Target, a gluconate 2-dehydrogenase subunit 3 family protein from Alphaproteobacteria (possibly a single domain): MTDPRLTALIDTLLPGDGGDWPSAGALGLGPRMAEMAALAPGGSEALEGVLAGLPEGFAEAAPEEREAALTALEEADPARFGKVVTAGYNAYYTTPAVRDVIERLTGYENRPPQPKGYELPPFDERLLETVRARGPIWRAAPE

Starting nanobody, numbered sequentially rather than by an antibody scheme: QVQLVESGGGLVQPGRSLRLSCAASGYLIEYLYMAWYRQAPGKQRELVASIDVGGSTEYADSVKGRFTISRDNGKNTVYLQMNSLKPEDTAVYYCNVGFSEYWGQGTQVTVSS

Predicted starting complex, target first:
């Protein structure tokens, strides 16, 4: 059973933009965030600590209340919270649905790296500007 | 197409420097944990350096003070600056993104007289 606080947590970190970028909650990425945390040293403990610090009713709270709660947890223990942000971002930006968005916006096909690679043109840095114009990420201004 | 391409390896004398590059397509490295690993002949792949989403770095004890991981988000590229190279740094170096299971061919670094 997916912990609704876990879903609300990652959705608050990565809410999407109502357009090309889906919300992490709609993608069900809570369990994937926990998996990513477990791969990093101290990551599961950090995630457990942040979850334990969430106020009652966090999963049902309005977005502004969720953001305020996470801001307070970040201020209280920035290193611990940073591990959770890293886990959430790894879950989101490596998942196929989001990689499909990146592929569509950049024009590159979404498939595994080749063992030897093949001769591709250099990465077009101008396409990054289009992709990076997406909606907000945690603590970064989208503009 | 997603691709990680390591470059910048070579044959160098002890005490010299190299800078490795990892170009990524299909990922936004700005938003991902990035790491350099190395594998010497007959040994397991080991973590060398990492940089998390917030920019915090970690290093293996054997390279601390000599190697620096960094990234240029405008070029979607991660670097490993390797100074004061030693024969024991000889290995194939790989970059890894977001703890993915996929690995490229790597770039060979050989430190020898």
């Amino acid at each position: 059973m997916t912990d609704p606080r876990l879903t609300a947590l990652i959705d608050t970190l990565l809410p999407g933009d109502g357009g090309d970028w889906p919300s992490a909650g709609a993608l069900g990425l809570g369990p994937r965030m926990a998996e990513m945390a477990a791969l990093a040293p101290g990551g599961s403990e950090a995630l457990e600590g942040v979850l334990a610090g969430l106020p009652e009713g966090f999963a049902e709270a309005a977005p502004e209340e969720r953001e305020a709660a996470l801001t307070a947890l970040e201020e209280a223990d920035p290193a611990r919270f940073g591990k959770v942000v890293t886990a959430g971002y790894n879950a989101y930006y490596t998942t196929p649905a989001v990689r499909d968005v990146i592929e569509r916006l950049t024009g590159y096909e979404n498939r595994p790296p080749q063992p030897k690679g093949y001769e591709l043109p250099p990465f077009d840095e101008r396409l990054l500007e289009t992709v990076r114009a997406r909606g907000p990420i945690w603590r970064a201004a989208p503009e | 197409q997603v691709q990680l391409v390591e470059s910048g390896g070579g044959l160098v004398q002890p005490g010299r420097s190299l800078r490795l590059s990892c170009a990524a397509s299909g990922y936004l490295i700005e938003y991902l944990y990035m790491a350099w690993y190395r594998q010497a002949p007959g040994k397991q792949r080991e973590l060398v350096a990492s940089i998390d989403v917030g920019g915090s770095t970690e290093y293996a004890d054997s390279v601390k003070g000599r190697f620096t991981i960094s990234r240029d988000n405008g070029k979607n590229t991660v670097y490993l600056q390797m100074n004061s190279l030693k024969p024991e740094d000889t290995a194939v170096y790989y970059c890894n993104v977001g703890f993915s299971e996929y690995w490229g061919q790597g770039t060979q670094v050989t430190v020898s007289s």

All structures and outcomes here were computed, and none was measured.

## Variant 1

F99->L changed a CDR3 residue of the binder that lay against target L39 and A40. Predicted binding improved, making this the running best.

Leucine kept those contacts, but the pose shifted. New hydrogen bonds joined binder Y27 to target R99 and binder G98 to target N90 (a backbone bond), and binder S100 met target T94. Binder Y33, Y102 and Q105 lost interactions with target T86, P113 and P115, respectively. The gain may have come from this reseating rather than from leucine's own packing.

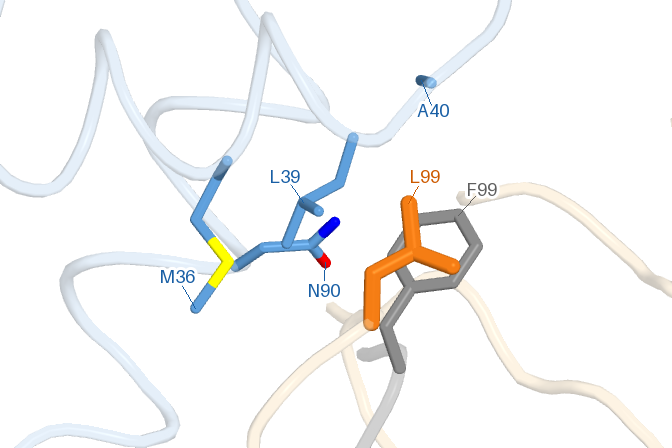
F99->L near target L39 and A40, with the old side chain gray, the new one orange and target residues blue. In every panel, a dashed line is a polar contact in that particular model; the text goes by what most predictions agree on, which may be fewer bonds.

## Variant 2

L32->M replaced a CDR1 leucine that rested on target N90, Y93 and T94, and G98->A replaced the CDR3 glycine with the backbone bond to N90. According to the prediction, the pair made the binder far worse at holding the target.

No reliable pose emerged. A more flexible side chain at 32 or an added methyl at 98 could have disturbed the fit around N90.

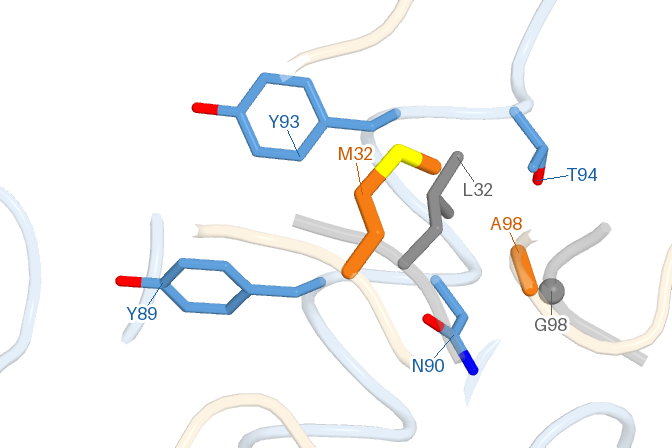
L32->M and G98->A with target N90, Y93 and T94.

## Variant 3

L28->I altered a CDR1 residue touching target Y93, I102 and F123, while G98->Q again replaced the glycine bonded to N90. With both introduced, computed affinity fell sharply.

Isoleucine contacted target I102, L128 and V131, and glutamine only grazed the surface near N90. The binder shifted, gaining framework contacts with target R111 and L120 but losing the Y27 hydrogen bond, L32's contact with target Y93 and L99's with target A40. Either mutation could have displaced the loops.

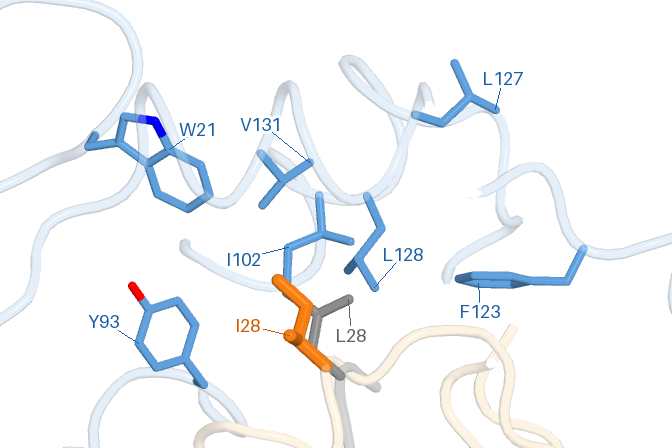
L28->I among target Y93, I102, L128 and V131.

## Variant 4

L32->F alone changed the binder leucine seated on target N90, Y93 and T94. The predicted result was a steep decline in binding.

The binder adopted a different pose, with phenylalanine against target N110. The original site probably could not accommodate a rigid aromatic ring.

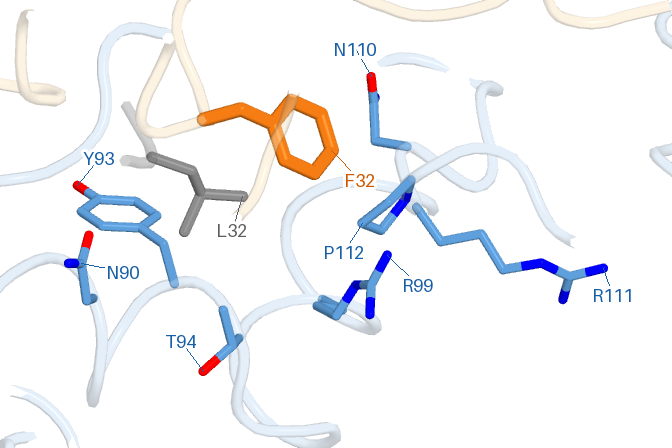
L32->F with target N90, Y93, T94 and N110.

## Variant 5

G98->N gave a side chain to the binder glycine bonded to target N90. The prediction placed this variant far below the running best.

The complex could not be modelled with confidence. Glycine takes little room and permits unusual backbone angles, and either property may have been needed here.

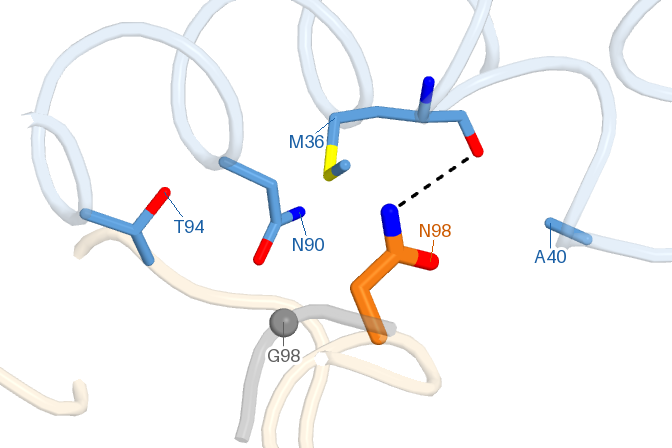
G98->N near target M36, A40 and N90.

## Variant 6

G98->Y replaced the same glycine, and S100->A removed the hydroxyl from a CDR3 serine touching target T94. With these in place, the binder was expected to bind worse.

In a different pose, tyrosine lay on target M36 and alanine only brushed target P112 and P113. The ring may have forced the move, although the mutations were not separated.

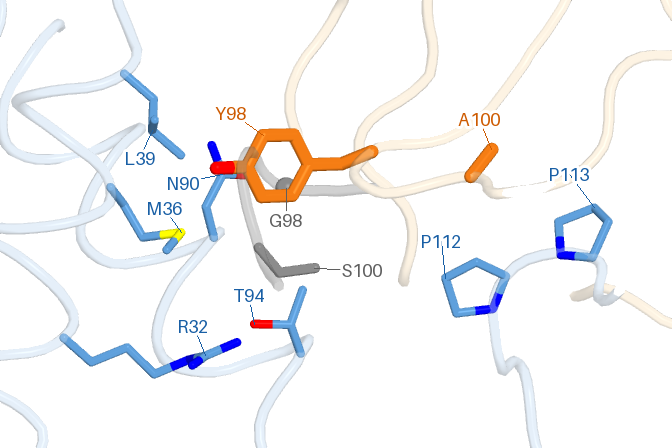
G98->Y and S100->A with target M36, N90, T94, P112 and P113.

## Variant 7

Y27->F and Y31->R both changed CDR1. Binder Y27 had contacted target T94 and R99, hydrogen-bonding to the latter, and binder Y31 had lain against target Y89 and Y93. Modelled binding improved, and both mutations entered the running best.

Phenylalanine preserved the packing without the hydrogen bond. Arginine kept the tyrosine contacts, reached target I137, and hydrogen-bonded to target Y93 and the backbone of target R132. Its long chain can lie along aromatic rings while its tip donates hydrogen bonds, a plausible source of the gain, though neither mutation was tested alone.

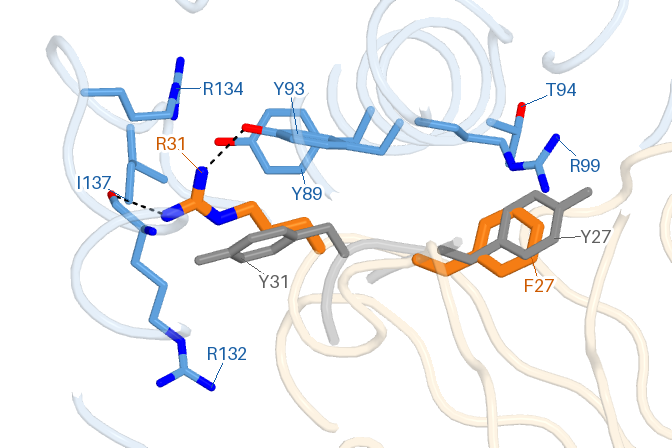
Y31->R and Y27->F with target Y89, Y93, T94, R99, R132 and I137.

## Variant 8

R31->Y removed that arginine and its bonds to target Y93 and R132, and L32->T shortened the leucine on target N90, Y93 and T94. The binder was predicted to hold the target much less well.

The pose shifted. Tyrosine touched target Y93 and I102 and bonded to the backbone of target A133, while threonine barely reached target N110. Binder F27 lost its packing and G98 its hydrogen bond, despite gains that included a salt bridge from binder E58 to target K83. Earlier designs had tolerated tyrosine at 31, casting some suspicion on the small, polar threonine.

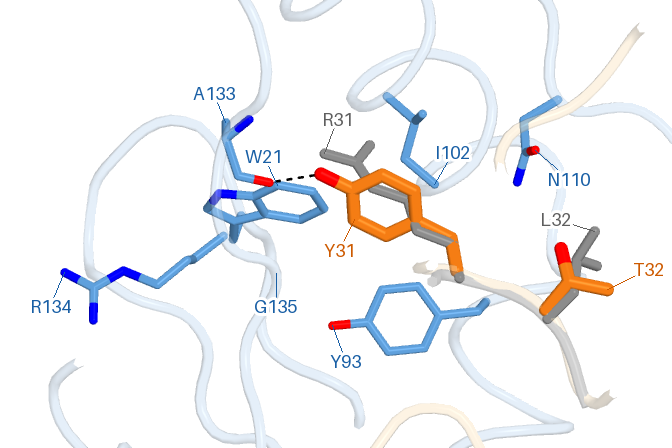
R31->Y and L32->T near target Y93, I102, N110 and A133, with the old binder laid onto the new pose.

## Variant 9

G26->Q changed a CDR1 glycine at the fringe of target R99 and I102, and L32->F again replaced the leucine on target N90, Y93 and T94. Computed affinity dropped steeply.

No dependable pose was found. L32->F had already been damaging alone, so this said little about position 26.

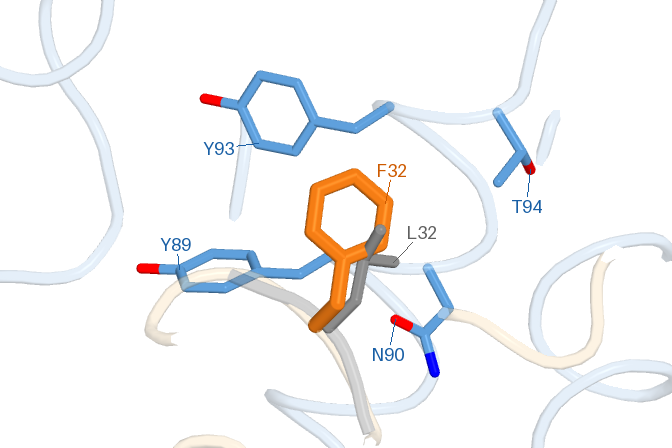
L32->F beside target Y89, N90, Y93 and T94.

## Variant 10

L28->P replaced a binder leucine then touching target Y93, I102 and V131. R31->F replaced the arginine that lay on target Y89, Y93 and I137 and bonded to Y93 and R132. In the prediction, binding deteriorated greatly.

Proline contacted target Y93, L127 and V131, and phenylalanine contacted target Y89, Y93 and V131. The arginine's hydrogen bonds were gone, and binder L32 lost target T94. Nonpolar packing apparently did not compensate, and proline may also have constrained the loop.

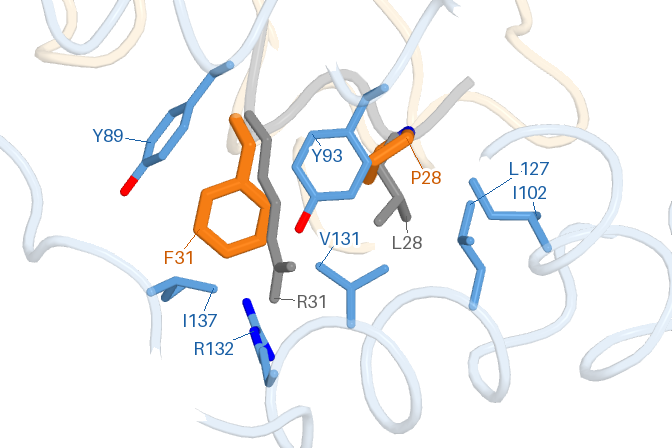
R31->F and L28->P with target Y89, Y93, L127 and V131.

## Variant 11

F27->N in CDR1 and Y102->W in CDR3 changed binder rings that both rested on target T94 and R99. The variant ranked far below the running best in predicted binding.

Its placement was too uncertain to read contacts from. Asparagine may have covered too little of this patch, or tryptophan may have crowded it.

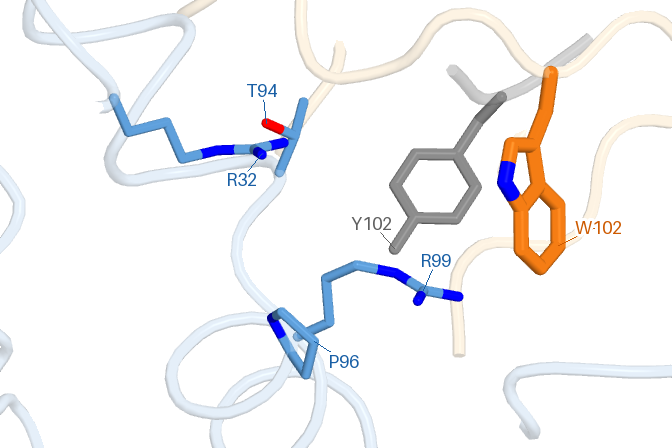
Y102->W near target T94, P96 and R99, with the variant laid onto the earlier design's pose.

## Variant 12

S100->D put a negative charge on the binder residue touching target T94. The binder was expected to bind far worse.

No trustworthy pose resulted, so contacts could not explain the loss. One possibility is the cost of stripping water from a carboxylate pressed against the target.

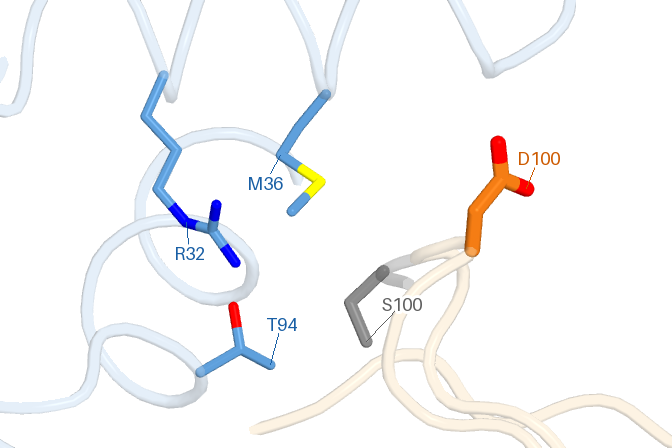
S100->D near target R32, M36 and T94, with the variant laid onto the earlier design's pose.

## Variant 13

L28->E changed the binder leucine on target Y93, I102 and V131, and R31->M changed the arginine bonded to target Y93 and R132. Predicted binding was severely impaired.

The model settled on no convincing pose. Glutamate would bring charge to a largely nonpolar patch, and methionine could not reproduce arginine's hydrogen bonds, so either might have been responsible.

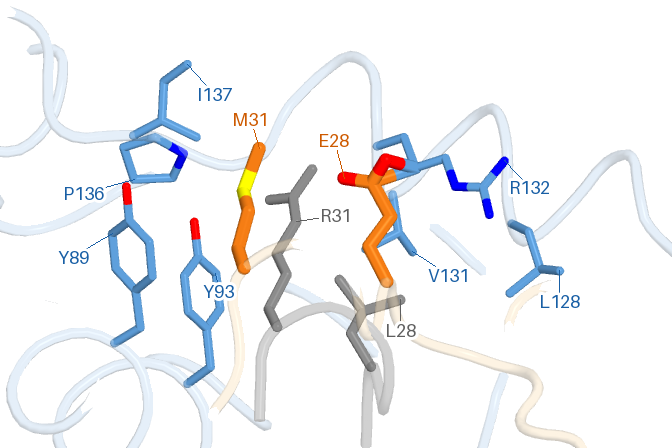
R31->M and L28->E with target Y89, Y93, L128, V131 and R132.

## Variant 14

F27->H and L28->H replaced the binder's ring on target T94 and R99 and its leucine on target Y93, I102 and V131. According to the prediction, the binder's hold weakened drastically.

The pose was again unresolved. Histidine is more polar than either original residue and probably suited one or both sites poorly.

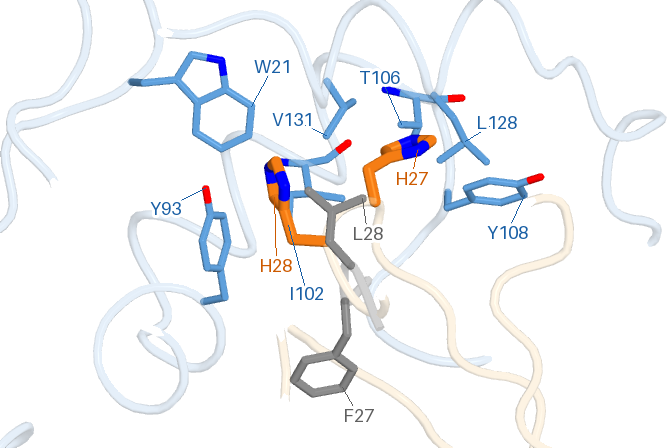
L28->H and F27->H near target Y93, I102 and V131, with the variant laid onto the earlier design's pose.

## Variant 15

Y33->S shrank a CDR1 residue that had a backbone hydrogen bond with target N90, and L99->F restored the original ring at the CDR3 position touching target L39 and A40. Computed affinity rose, and both mutations were kept.

Serine retained the backbone bond and added another hydrogen bond to N90, while binder G98 lost its own. Binder F99 now reached target P41, as did binder L47 and E58. Removing the bulky tyrosine may have let the binder settle toward P41. Leucine had been favored at 99 in variant 1, so the preference there may depend on neighboring residues.

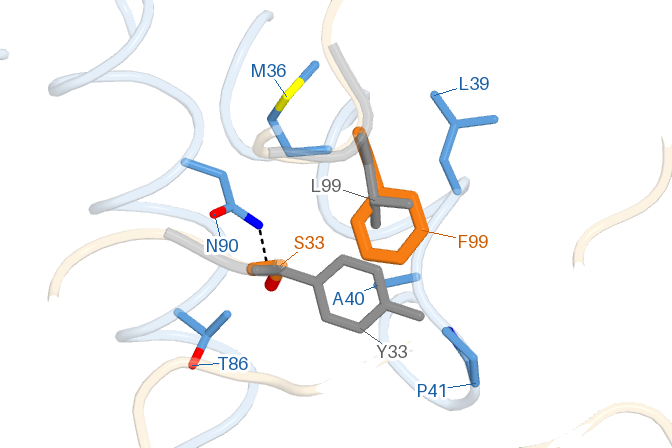
L99->F and Y33->S with target L39, A40, P41 and N90.

## What the predictions favor

Variant 15 was the best design overall, with a confidently modelled interface and far better predicted binding than the start. Its net mutations were Y27->F, Y31->R and Y33->S.

Final design: QVQLVESGGGLVQPGRSLRLSCAASGFLIERLSMAWYRQAPGKQRELVASIDVGGSTEYADSVKGRFTISRDNGKNTVYLQMNSLKPEDTAVYYCNVGFSEYWGQGTQVTVSS

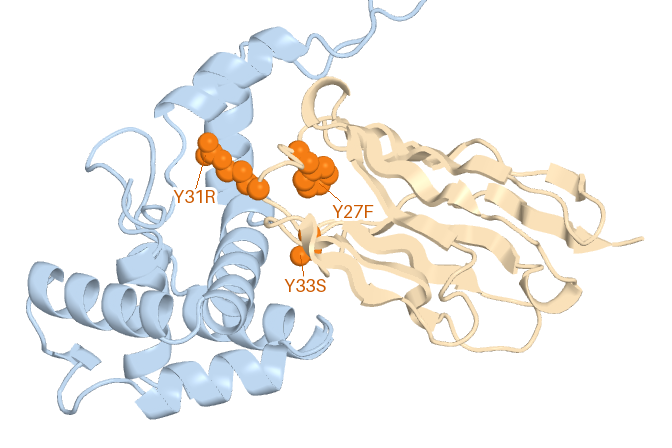
The final complex, with the target pale blue, the binder pale orange and side chains that differ from the start as orange spheres.

The predictions favored a binder whose CDR1 covered the target helix bearing Y89, N90, Y93 and T94. That meant an aromatic ring at binder position 27 against target T94 and R99, leucine at 28 against target L128 and V131, and leucine at 32 against target N90, Y93 and T94. Arginine at 31 combined packing with hydrogen bonds to target Y93 and the backbones of R132 and G135, and a small serine at 33 bonded to target N90.

In CDR3, they favored glycine at 98, a hydrophobic residue at 99 against target L39 and A40, and serine at 100 and tyrosine at 102 against target T94. Salt bridges from binder E30 to target R132 and binder E101 to target R32 were present but never probed by mutation.

The clearest changes to avoid, each tested alone, were phenylalanine at 32, asparagine at 98 and aspartate at 100. Every other replacement at 32 or 98, polar residues at 27 or 28, and loss of the arginine at 31 also accompanied weaker predicted binding, though only in paired mutations.